The target is a region 4 type 2 domain-containing protein of the RNA polymerase sigma factor 70 family, from Pyrodictium. The binder is an 80-residue minibinder. Every binding call here comes from a computed interface, and the structures are computed too; nothing has been measured.

Target sequence: MAGRFGLLTHKQARVLALREGRGLGFSEIARLLGTTRQDAAATYRRALANVEAARETLRVYRLATGIVVEAVKGIPLDSLVEKLLREADSRGVKLRWARAELRILLHGLLRDYLEGSRLSRPLALVAGKDGSIEAYPLEEARRVLKALDAGGSSP

Starting design: MFSPEQGERAVESLGRPRSAGVSPAARRQLRRVVHDNMIVKILEVAAELGRPVDPARLARMSNRELLRLYRRLERERARR

Here is the predicted structure of the unmutated complex.
């Protein structure tokens, strides 16, 4: 565990914090770390690639293992809450969130995708066993799910 | 779509047994959603009162501090 932060090295995590969190330039970061400007910039680029790889990994993992509900444009938020609850029930999976909490999570998650109380674009919602809720563009989610089926059956 | 009070109750529910399996990341997600909504509500009330409030300052406040501020602003609005 020492020197590692998931997919990031300690150096990579430090460079991300200094660059993104504090807005420092690579020359200043290099001085603080005792390295060159070129090395600081390369470390940052590698750190960003690792962050993106982690995001892709989590997206695939969640789509492969979670409760997935497809949502068309125009569906009311409350209907999405009900769809998640019904899909979980039909699969015998107990969601860790009650209706009130799901509504709050979906409202926050989908804030930029609601027109009034209705969805403004098609999405896939994924509820994980850990209680996480994520939303992905519907076409993107369908491509991932199709690719998983083409390579073999879901577990 | 939900009041600051509803948000606080949802965060409080994280201590209940049915929430025991909720990951730290998922707990942070709920707290962040509630936090962001409180800021939006505070900014709305502050604008109605003509009292500028710095969004960056609000972002650094805890959910408890934001709820107290919201309730103070609401009481002021109610007196008008």
């Amino acid at each position: 565990m020492a020197g590692r932060f998931g997919l990031l090295t300690h150096k990579q995590a430090r460079v991300l914090a200094l660059r993104e969190g504090r807005g420092l330039g690579f020359s200043e970061i290099a001085r603080l770390l005792g390295t060159t400007r070129q090395d600081a910039a390369a470390t940052y680029r590698r750190a960003l690639a690792n962050v993106e790889a982690a995001r892709e990994t989590l997206r695939v993992y969640r789509l492969a293992t979670g409760i997935v509900v497809e949502a068309v444009k125009g569906i009311p938020l409350d209907s999405l809450v009900e769809k998640l609850l019904r899909e979980a029930d039909s699969r015998g999976v107990k969601l860790r969130w009650a209706r009130a909490e799901l509504r709050i999570l979906l409202h926050g998650l989908l804030r930029d995708y609601l027109e009034g109380s209705r969805l403004s674009r098609p999405l896939a919602l994924v509820a994980g066993k850990d209680g996480s809720i994520e939303a992905y563009p519907l076409e993107e989610a369908r491509r991932v799910l199709k690719a998983l089926d083409a390579g073999g059956s879901s577990p | 779509m939900f009041s600051p009070e509803q948000g606080e109750r949802a965060v409080e529910s994280l201590g209940r047994p049915r929430s025991a399996g909720v990951s730290p990341a998922a707990r942070r997600q709920l707290r962040r959603v509630v936090h962001d909504n409180m800021i939006v509500k505070i900014l709305e009330v502050a604008a109605e009162l003509g009292r500028p409030v710095d969004p960056a300052r609000l972002a650094r406040m805890s959910n408890r501090e934001l709820l107290r501020l919201y309730r103070r602003l609401e009481r002021e609005r109610a007196r008008r």

The site on the target joins three kinds of surface. Helices supply E101, I104, L105, H107, G108 and L109, a mix of greasy and polar residues. A strand supplies G131, S132, I133 and E134. Loops add K94, R96, W97, A98, R111 and D130, several of them charged.

In the starting design, the binder's M1 and F2 sit against the target's H107, and F2 also reaches I104. On helix 1, S13 hydrogen-bonds to E101 and L14 packs on W97. In the loop before helix 2, V22 lies on R96 and W97, and S23 bonds to D130. On helix 2, A26, Q29, L30 and V33 cover G131, I133, W97, L105, I104 and G108. This design is the first template.

## Trial 1: positions 19, 38 and 48

S to G at position 19, M to R at position 38 and E to S at position 48, when placed together in the template, are predicted to shift binding to the target unfavorably. Position 19 is in a loop; 38 and 48 are on helix 2. None of the three original side chains has a steady contact with the target, and the model does not settle on a placement for the changed binder. The contacts therefore don't explain the loss, and it can't be pinned on one replacement. The starting design stays as the template.

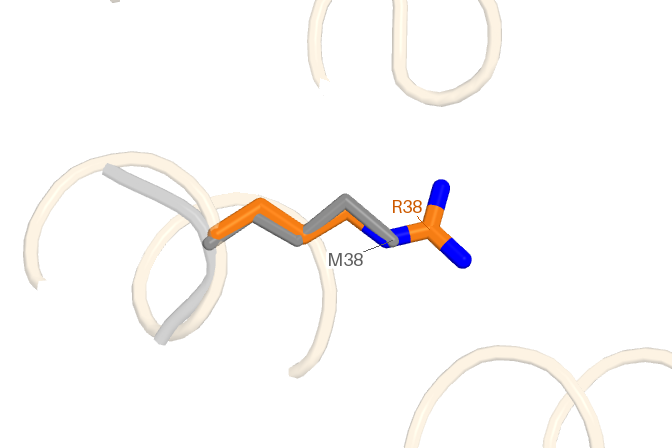
M to R at position 38, with the old side chain gray and the new one orange, laid onto the earlier design's pose; no target residue is close enough to be drawn. Only one of the repeated predictions is pictured each time, with dashes for its possible hydrogen bonds; only those that persist from model to model count as bonds in the text.

## Trial 2: position 22

Note re V to K at position 22: it weakens the predicted affinity for the target. In the template, V22 sits in the loop before helix 2 and packs on the target's R96 and W97. With K22, the interface can't be placed reliably. A likely reason is charge: lysine puts a positive group beside R96, which is also positive, where valine offers a nonpolar surface. The template is unchanged.

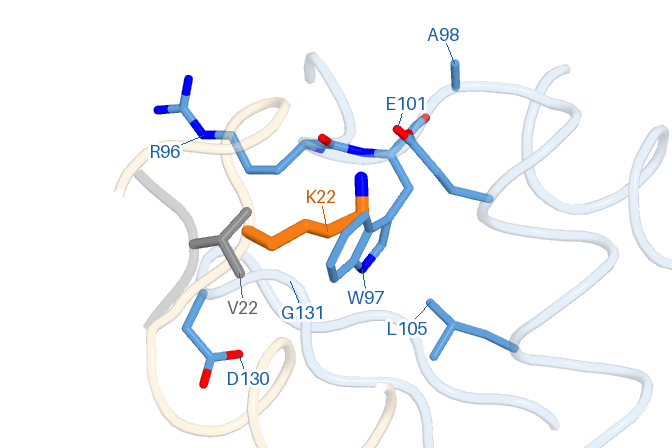
V to K at position 22, laid onto the earlier design's pose, near the target's R96, W97 and D130.

## Trial 3: position 23

Here is the call for S to R at position 23: predicted binding is up. S23, in the loop before helix 2, hydrogen-bonds to the target's D130, including backbone to backbone, and packs on it. R23 gives all of that up and has no steady contact of its own. Nearby, A25 now packs on D130, while V22 loses its packing on W97. The listed contacts don't account for the gain, since more is lost than found. As a single replacement, though, the change has the credit to itself. The design with R23 becomes the template.

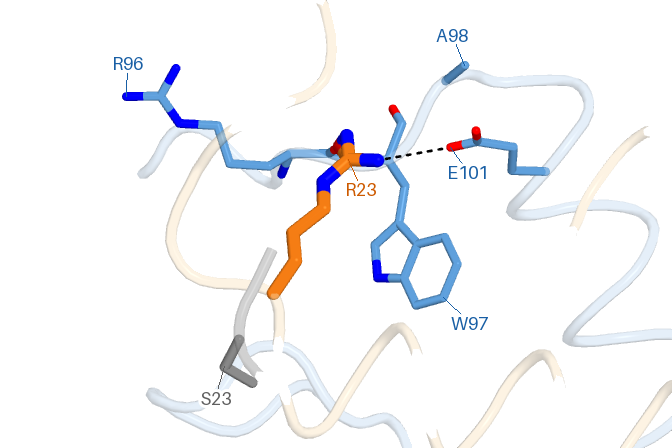
S to R at position 23, with the old binder laid onto the new pose, near the target's R96, W97, A98 and E101.

## Trial 4: position 40

Annotation for V to G at position 40: strongly affinity-reducing, by prediction. V40 is on helix 2, where its side chain packs on the target's R111. With G40, the model finds no dependable arrangement. Glycine has no side chain to rest on R111, which probably accounts for at least part of the large drop. The template keeps V40.

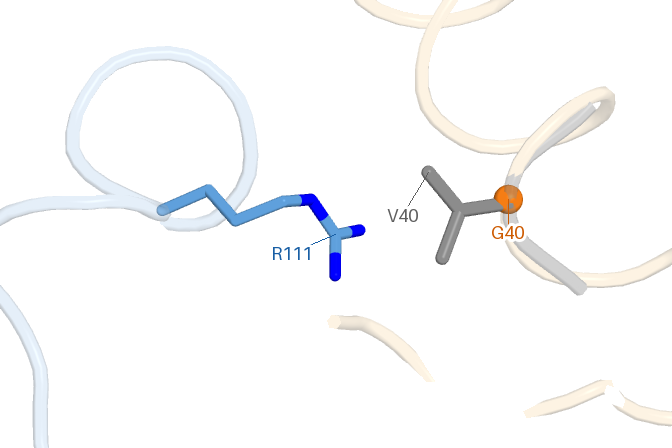
V to G at position 40, laid onto the earlier design's pose, near the target's R111.

## Trial 5: positions 13, 23 and 37

S to A at position 13, R to S at position 23 and N to E at position 37, when placed together in the template, are predicted to leave binding to the target about where it was. On helix 1, A13 packs on E101 where S13 had a hydrogen bond to it. S23 recovers its bonds to D130. On helix 2, N37 only grazes R111, whereas E37 hydrogen-bonds to H107 and packs on G108.

Elsewhere, the binder's R16 forms a salt bridge with E101, Q6 packs on I104 and V22 returns to W97. Against that, M1 and F2 lose their contacts with H107, and A25 leaves D130. Gains and losses may simply offset each other, though the separate effects can't be told apart. The template from trial 3 stands.

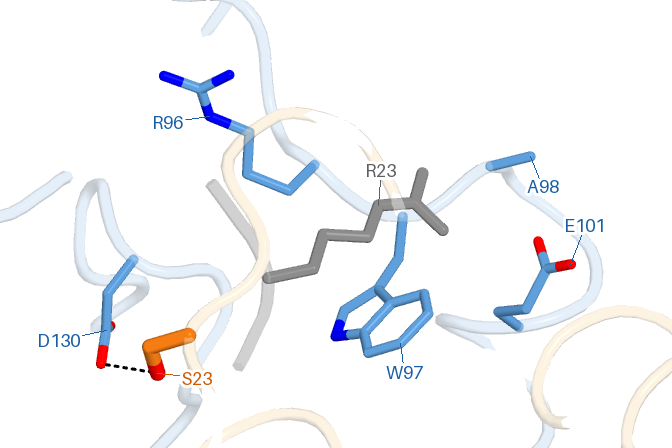
R to S at position 23, near the target's R96, W97, E101 and D130.

## Trial 6: positions 10, 23 and 40

Note re A to L at position 10, R to V at position 23 and V to I at position 40: together they greatly weaken the predicted affinity for the target. A10, on helix 1, lies lightly against E101 and I104; R23 has no steady contact; V40 packs on R111. None of the new side chains can be placed with any assurance. Leucine and isoleucine are both larger than what they replace, so crowding is a possible cause, but the three changes came together and none can be singled out. The template is kept.

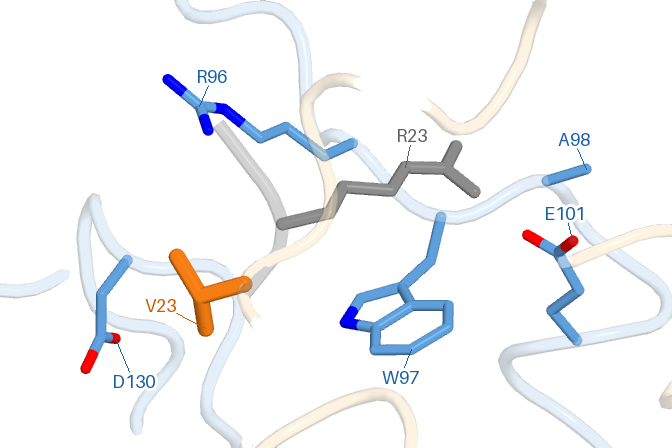
R to V at position 23, near the target's R96, W97, E101 and D130.

## Trial 7: position 10

Here is the call for A to K at position 10: predicted binding is far down. A10 is on helix 1, just grazing the target's E101 and I104. With K10, the model can't say where the interface settles. Lysine's charge might have been expected to suit E101, yet the prediction falls sharply. Size is the likelier issue: a long side chain takes the place of a very small one. The template still carries A10.

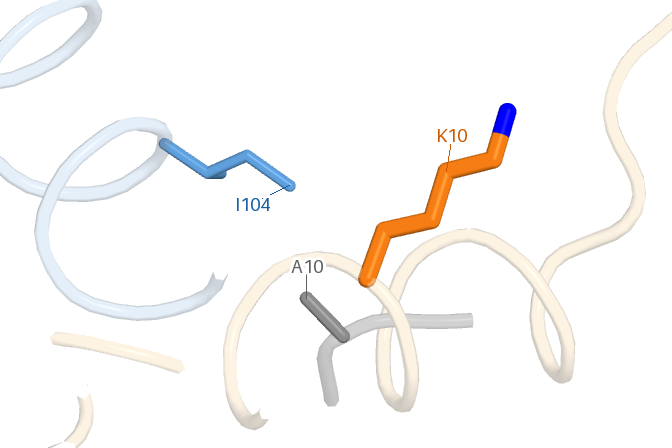
A to K at position 10, laid onto the earlier design's pose, near the target's I104.

## Trial 8: positions 2, 14 and 23

Annotation for F to R at position 2, L to P at position 14 and R to K at position 23: strongly affinity-reducing, by prediction. F2, in the N-terminal loop, packs on I104 and H107. L14, on helix 1, has only a light touch on E101 in this template, and R23 has no steady contact. The altered binder has no trustworthy placement. Arginine swaps an aromatic surface for a charge, and proline tends to disturb helices; either could contribute, but the trial doesn't separate them. The template is unchanged.

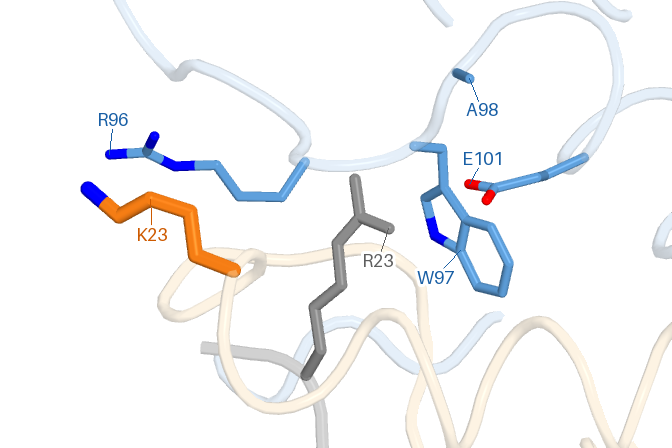
R to K at position 23, laid onto the earlier design's pose, near the target's R96, W97, A98 and E101.

## Trial 9: positions 2 and 30

F to W at position 2 and L to F at position 30, when placed together in the template, are predicted to shift binding to the target favorably. W2 keeps the packing that F2 had on I104 and H107 and adds a hydrogen bond to H107. On helix 2, L30 packs on W97 and L105; F30 keeps both and extends to E101 and I104. S13 also packs on E101 and V22 on W97, while Q29 loses its packing on L105.

The larger aromatic side chains probably help by covering more of this largely nonpolar patch, though the two replacements share the credit. The design with W2 and F30 becomes the template.

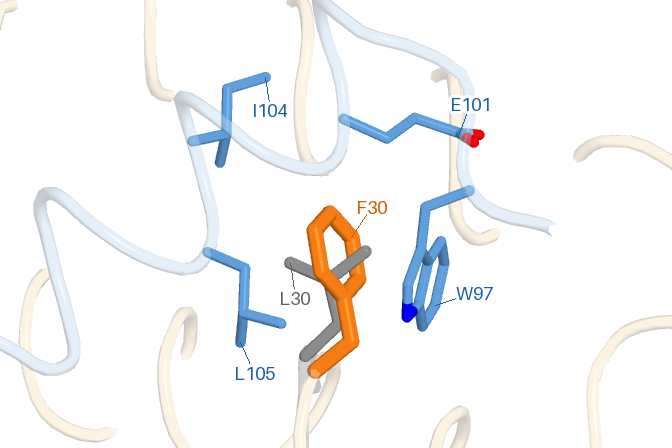
L to F at position 30, near the target's W97, E101, I104 and L105.

## Trial 10: positions 25 and 30

Note re A to S at position 25 and F to W at position 30: together they greatly weaken the predicted affinity for the target. Both positions are on helix 2. A25 packs on D130, and F30 packs on W97, E101, I104 and L105. Neither S25 nor W30 can be located with confidence. Tryptophan is larger than phenylalanine and may be too big for this spot, but A25S came with it, so the blame can't be assigned. F30 and A25 remain in the template.

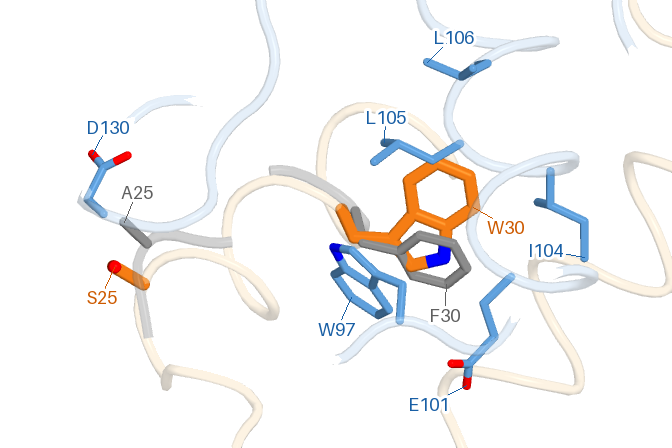
A to S at position 25 and F to W at position 30, laid onto the earlier design's pose, near the target's W97, E101, L105 and D130.

## Trial 11: positions 21 and 40

Here is the call for G to A at position 21 and V to A at position 40: predicted binding is down. G21, in the loop before helix 2, makes slight contact with R96, and A21 does the same. V40 packs on R111, and so does A40. Q29 gains packing on L105, while R23 loses a hydrogen bond to the backbone of K129. Alanine offers R111 less nonpolar surface than valine, which may matter, but the pair isn't separated. The template from trial 9 stands.

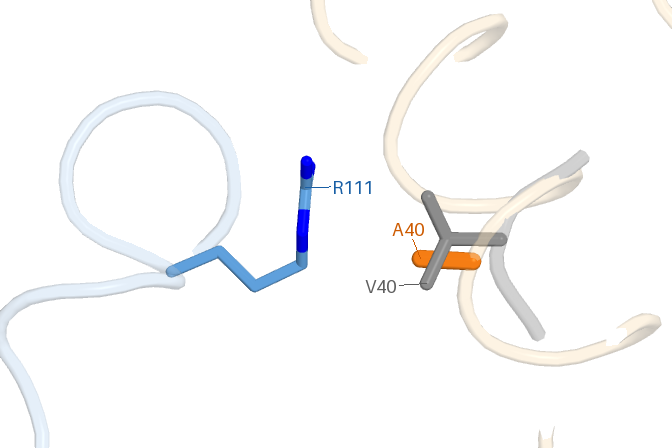
V to A at position 40, near the target's R111.

## Trial 12: positions 1, 29 and 40

Annotation for M to R at position 1, Q to N at position 29 and V to Y at position 40: strongly affinity-reducing, by prediction. M1 makes a backbone hydrogen bond to H107 and packs on G116. Q29, on helix 2, packs on S132 and I133 and hydrogen-bonds to the backbone of I133. V40 packs on R111. None of the three new residues has a reliable position. Asparagine is like glutamine but shorter, so it may not reach the strand as well; the other two changes could equally be at fault. The template is unchanged.

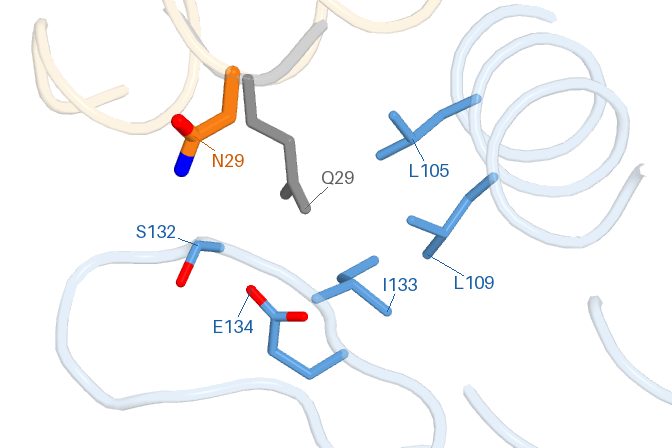
Q to N at position 29, laid onto the earlier design's pose, near the target's L105, L109, S132 and I133.

## Trial 13: position 29

Q to M at position 29, when placed in the template, is predicted to shift binding to the target strongly and unfavorably. Q29 packs on S132 and I133 and its side chain hydrogen-bonds to the backbone of I133. M29 gives no settled picture of the interface. Methionine is close to glutamine in length but lacks its polar amide, so losing that hydrogen bond is the likely cause. The template keeps Q29.

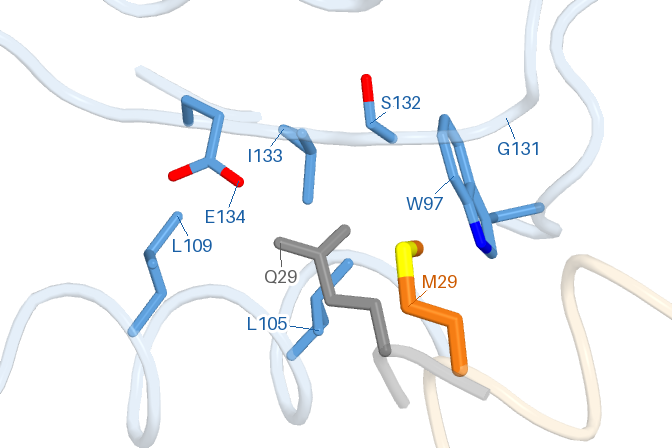
Q to M at position 29, near the target's L105, G131, S132 and I133.

## Trial 14: positions 1, 22 and 69

Note re M to D at position 1, V to P at position 22 and L to E at position 69: together they improve the predicted affinity for the target. D1 gives up M1's backbone bond to H107 and its packing on G116, keeping only slight contact with H107. P22 packs on R96 and W97 just as V22 did. Position 69, on helix 4, has no steady contact with either side chain.

Around them, L14 now packs on W97 and the backbone of G21 bonds to R96. S13 loses its contacts with E101, R23 loses its bond to the backbone of K129, and R23 now lies near R96, which has the same charge. Proline is nonpolar like valine, which fits the preserved packing, but the contacts don't show which replacement brings the gain. The design with D1, P22 and E69 becomes the template.

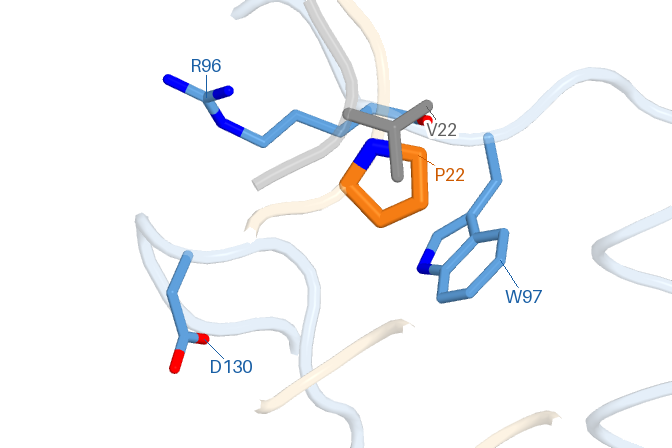
V to P at position 22, near the target's R96, W97 and D130.

## Trial 15: position 37

Here is the call for N to M at position 37: predicted binding is about flat. On helix 2, N37 hydrogen-bonds to R111; M37 packs on R111 and H107 instead. A10 gains packing on I104, and S13 regains its contacts with E101. In return, L14 leaves W97, G21 loses its backbone bond to R96, and R23 loses its backbone pairing with D130. Nonpolar packing seems to stand in for the lost polar contact, with the other shifts roughly balancing. The template keeps N37.

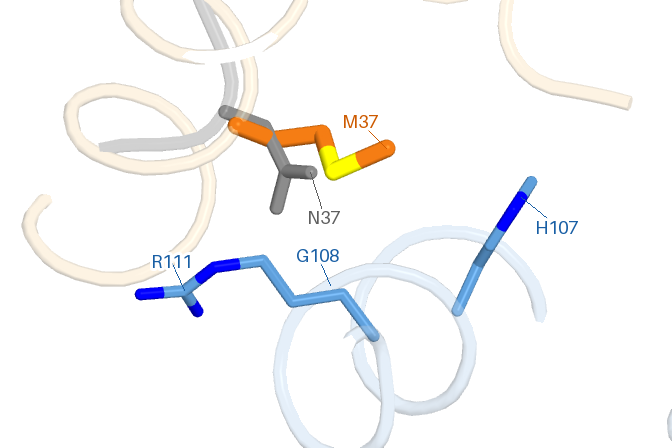
N to M at position 37, near the target's H107, G108 and R111.

## Trial 16: positions 14 and 30

Annotation for L to S at position 14 and F to K at position 30: strongly affinity-reducing, by prediction. L14 packs on W97 from helix 1, and F30 packs on W97, E101, I104 and L105 from helix 2. The model can't fix a position for S14 or K30. Both replacements put polar side chains where nonpolar ones cover W97, a plausible cause, though their shares are unknown. The template is unchanged.

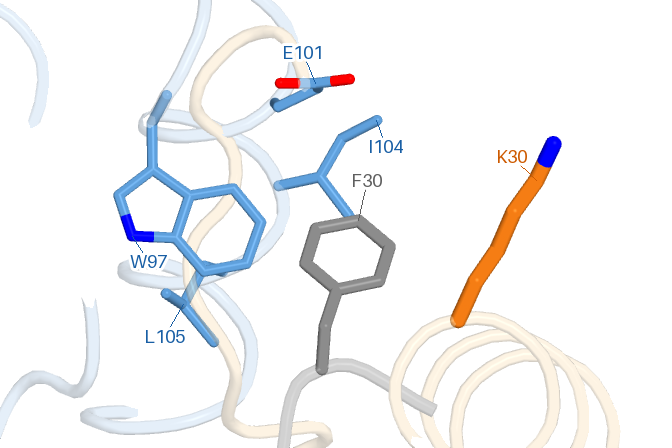
F to K at position 30, laid onto the earlier design's pose, near the target's W97, E101, I104 and L105.

## Trial 17: positions 1, 10 and 25

D to E at position 1, A to V at position 10 and A to P at position 25, when placed together in the template, are predicted to shift binding to the target strongly and unfavorably. The three originals make only light contact, with H107, I104 and D130 respectively. The new interface is left unresolved. Proline inside helix 2 could disturb the helix, and valine is bulkier than alanine, but no single replacement can be held responsible. The template from trial 14 stands.

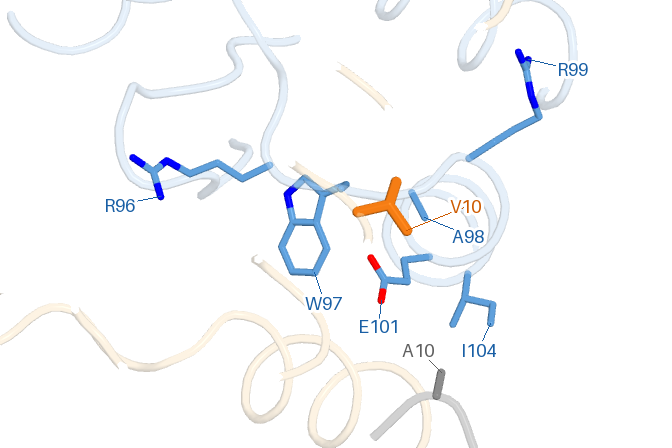
A to V at position 10, laid onto the earlier design's pose, near the target's W97, E101 and I104.

## Trial 18: positions 14, 23 and 40

Note re L to D at position 14, R to K at position 23 and V to I at position 40: together they greatly weaken the predicted affinity for the target. L14 packs on W97. R23 packs on R96 and D130 and pairs with D130 backbone to backbone. V40 packs on R111. With all three changed, no clear pose emerges. Aspartate puts a charge where leucine had a nonpolar surface against W97, which may contribute, but the effects remain tangled. The template is kept.

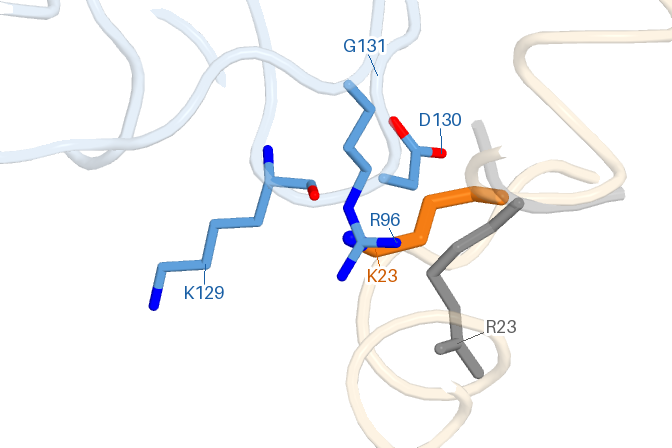
R to K at position 23, laid onto the earlier design's pose, near the target's R96, K129 and D130.

## The best design

The best design overall is the template set in trial 14. It differs from the start by D1, W2, P22, R23, F30 and E69, and is predicted to bind far better than the start.

Best design: DWSPEQGERAVESLGRPRSAGPRPAARRQFRRVVHDNMIVKILEVAAELGRPVDPARLARMSNRELLREYRRLERERARR

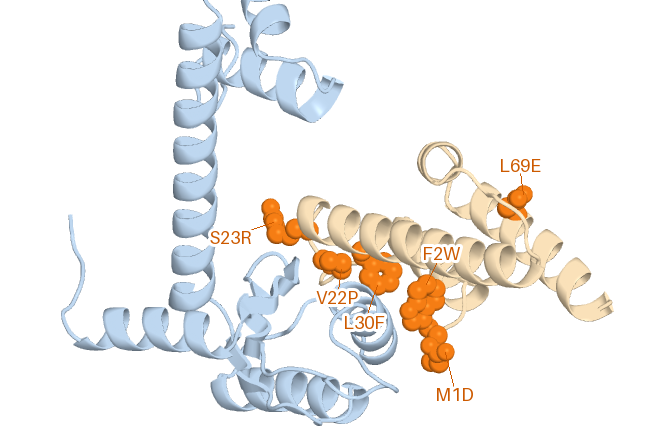
The whole complex, with the target pale blue, the binder pale orange, and the side chains that differ from the start shown as orange spheres.

## What this target wants from a binder

The predictions favor a nonpolar, partly aromatic core over W97, I104 and L105. Position 30 does well with phenylalanine; tryptophan and lysine there appear only in pairs that fare far worse. Position 2 suits an aromatic residue against I104 and H107, and position 14 suits leucine against W97. The evidence against polar or charged side chains at 2 and 14 comes only from combined changes.

Position 22 calls for a compact nonpolar residue on R96 and W97. Valine and proline both serve, while lysine alone is worse. Position 23 favors arginine over serine when tested alone, for reasons the contacts don't show, and a later return to serine among other changes is about even.

Position 29 needs glutamine, whose side chain bonds to the backbone of I133; methionine alone costs a great deal. Position 40 favors valine on R111, since glycine alone is far worse and no other residue tried there comes with a gain. Position 10 should stay small: lysine alone is far worse, and leucine and valine appear only in failing groups. Position 37 is forgiving, with asparagine, methionine and, in a group, glutamate all about equal.

R18, which reaches E101 and the backbone of R96, and A26 and V33, which pack on the strand and the helix, belong to the final interface but were never varied. The safest course is to keep them, and to change one contact position at a time.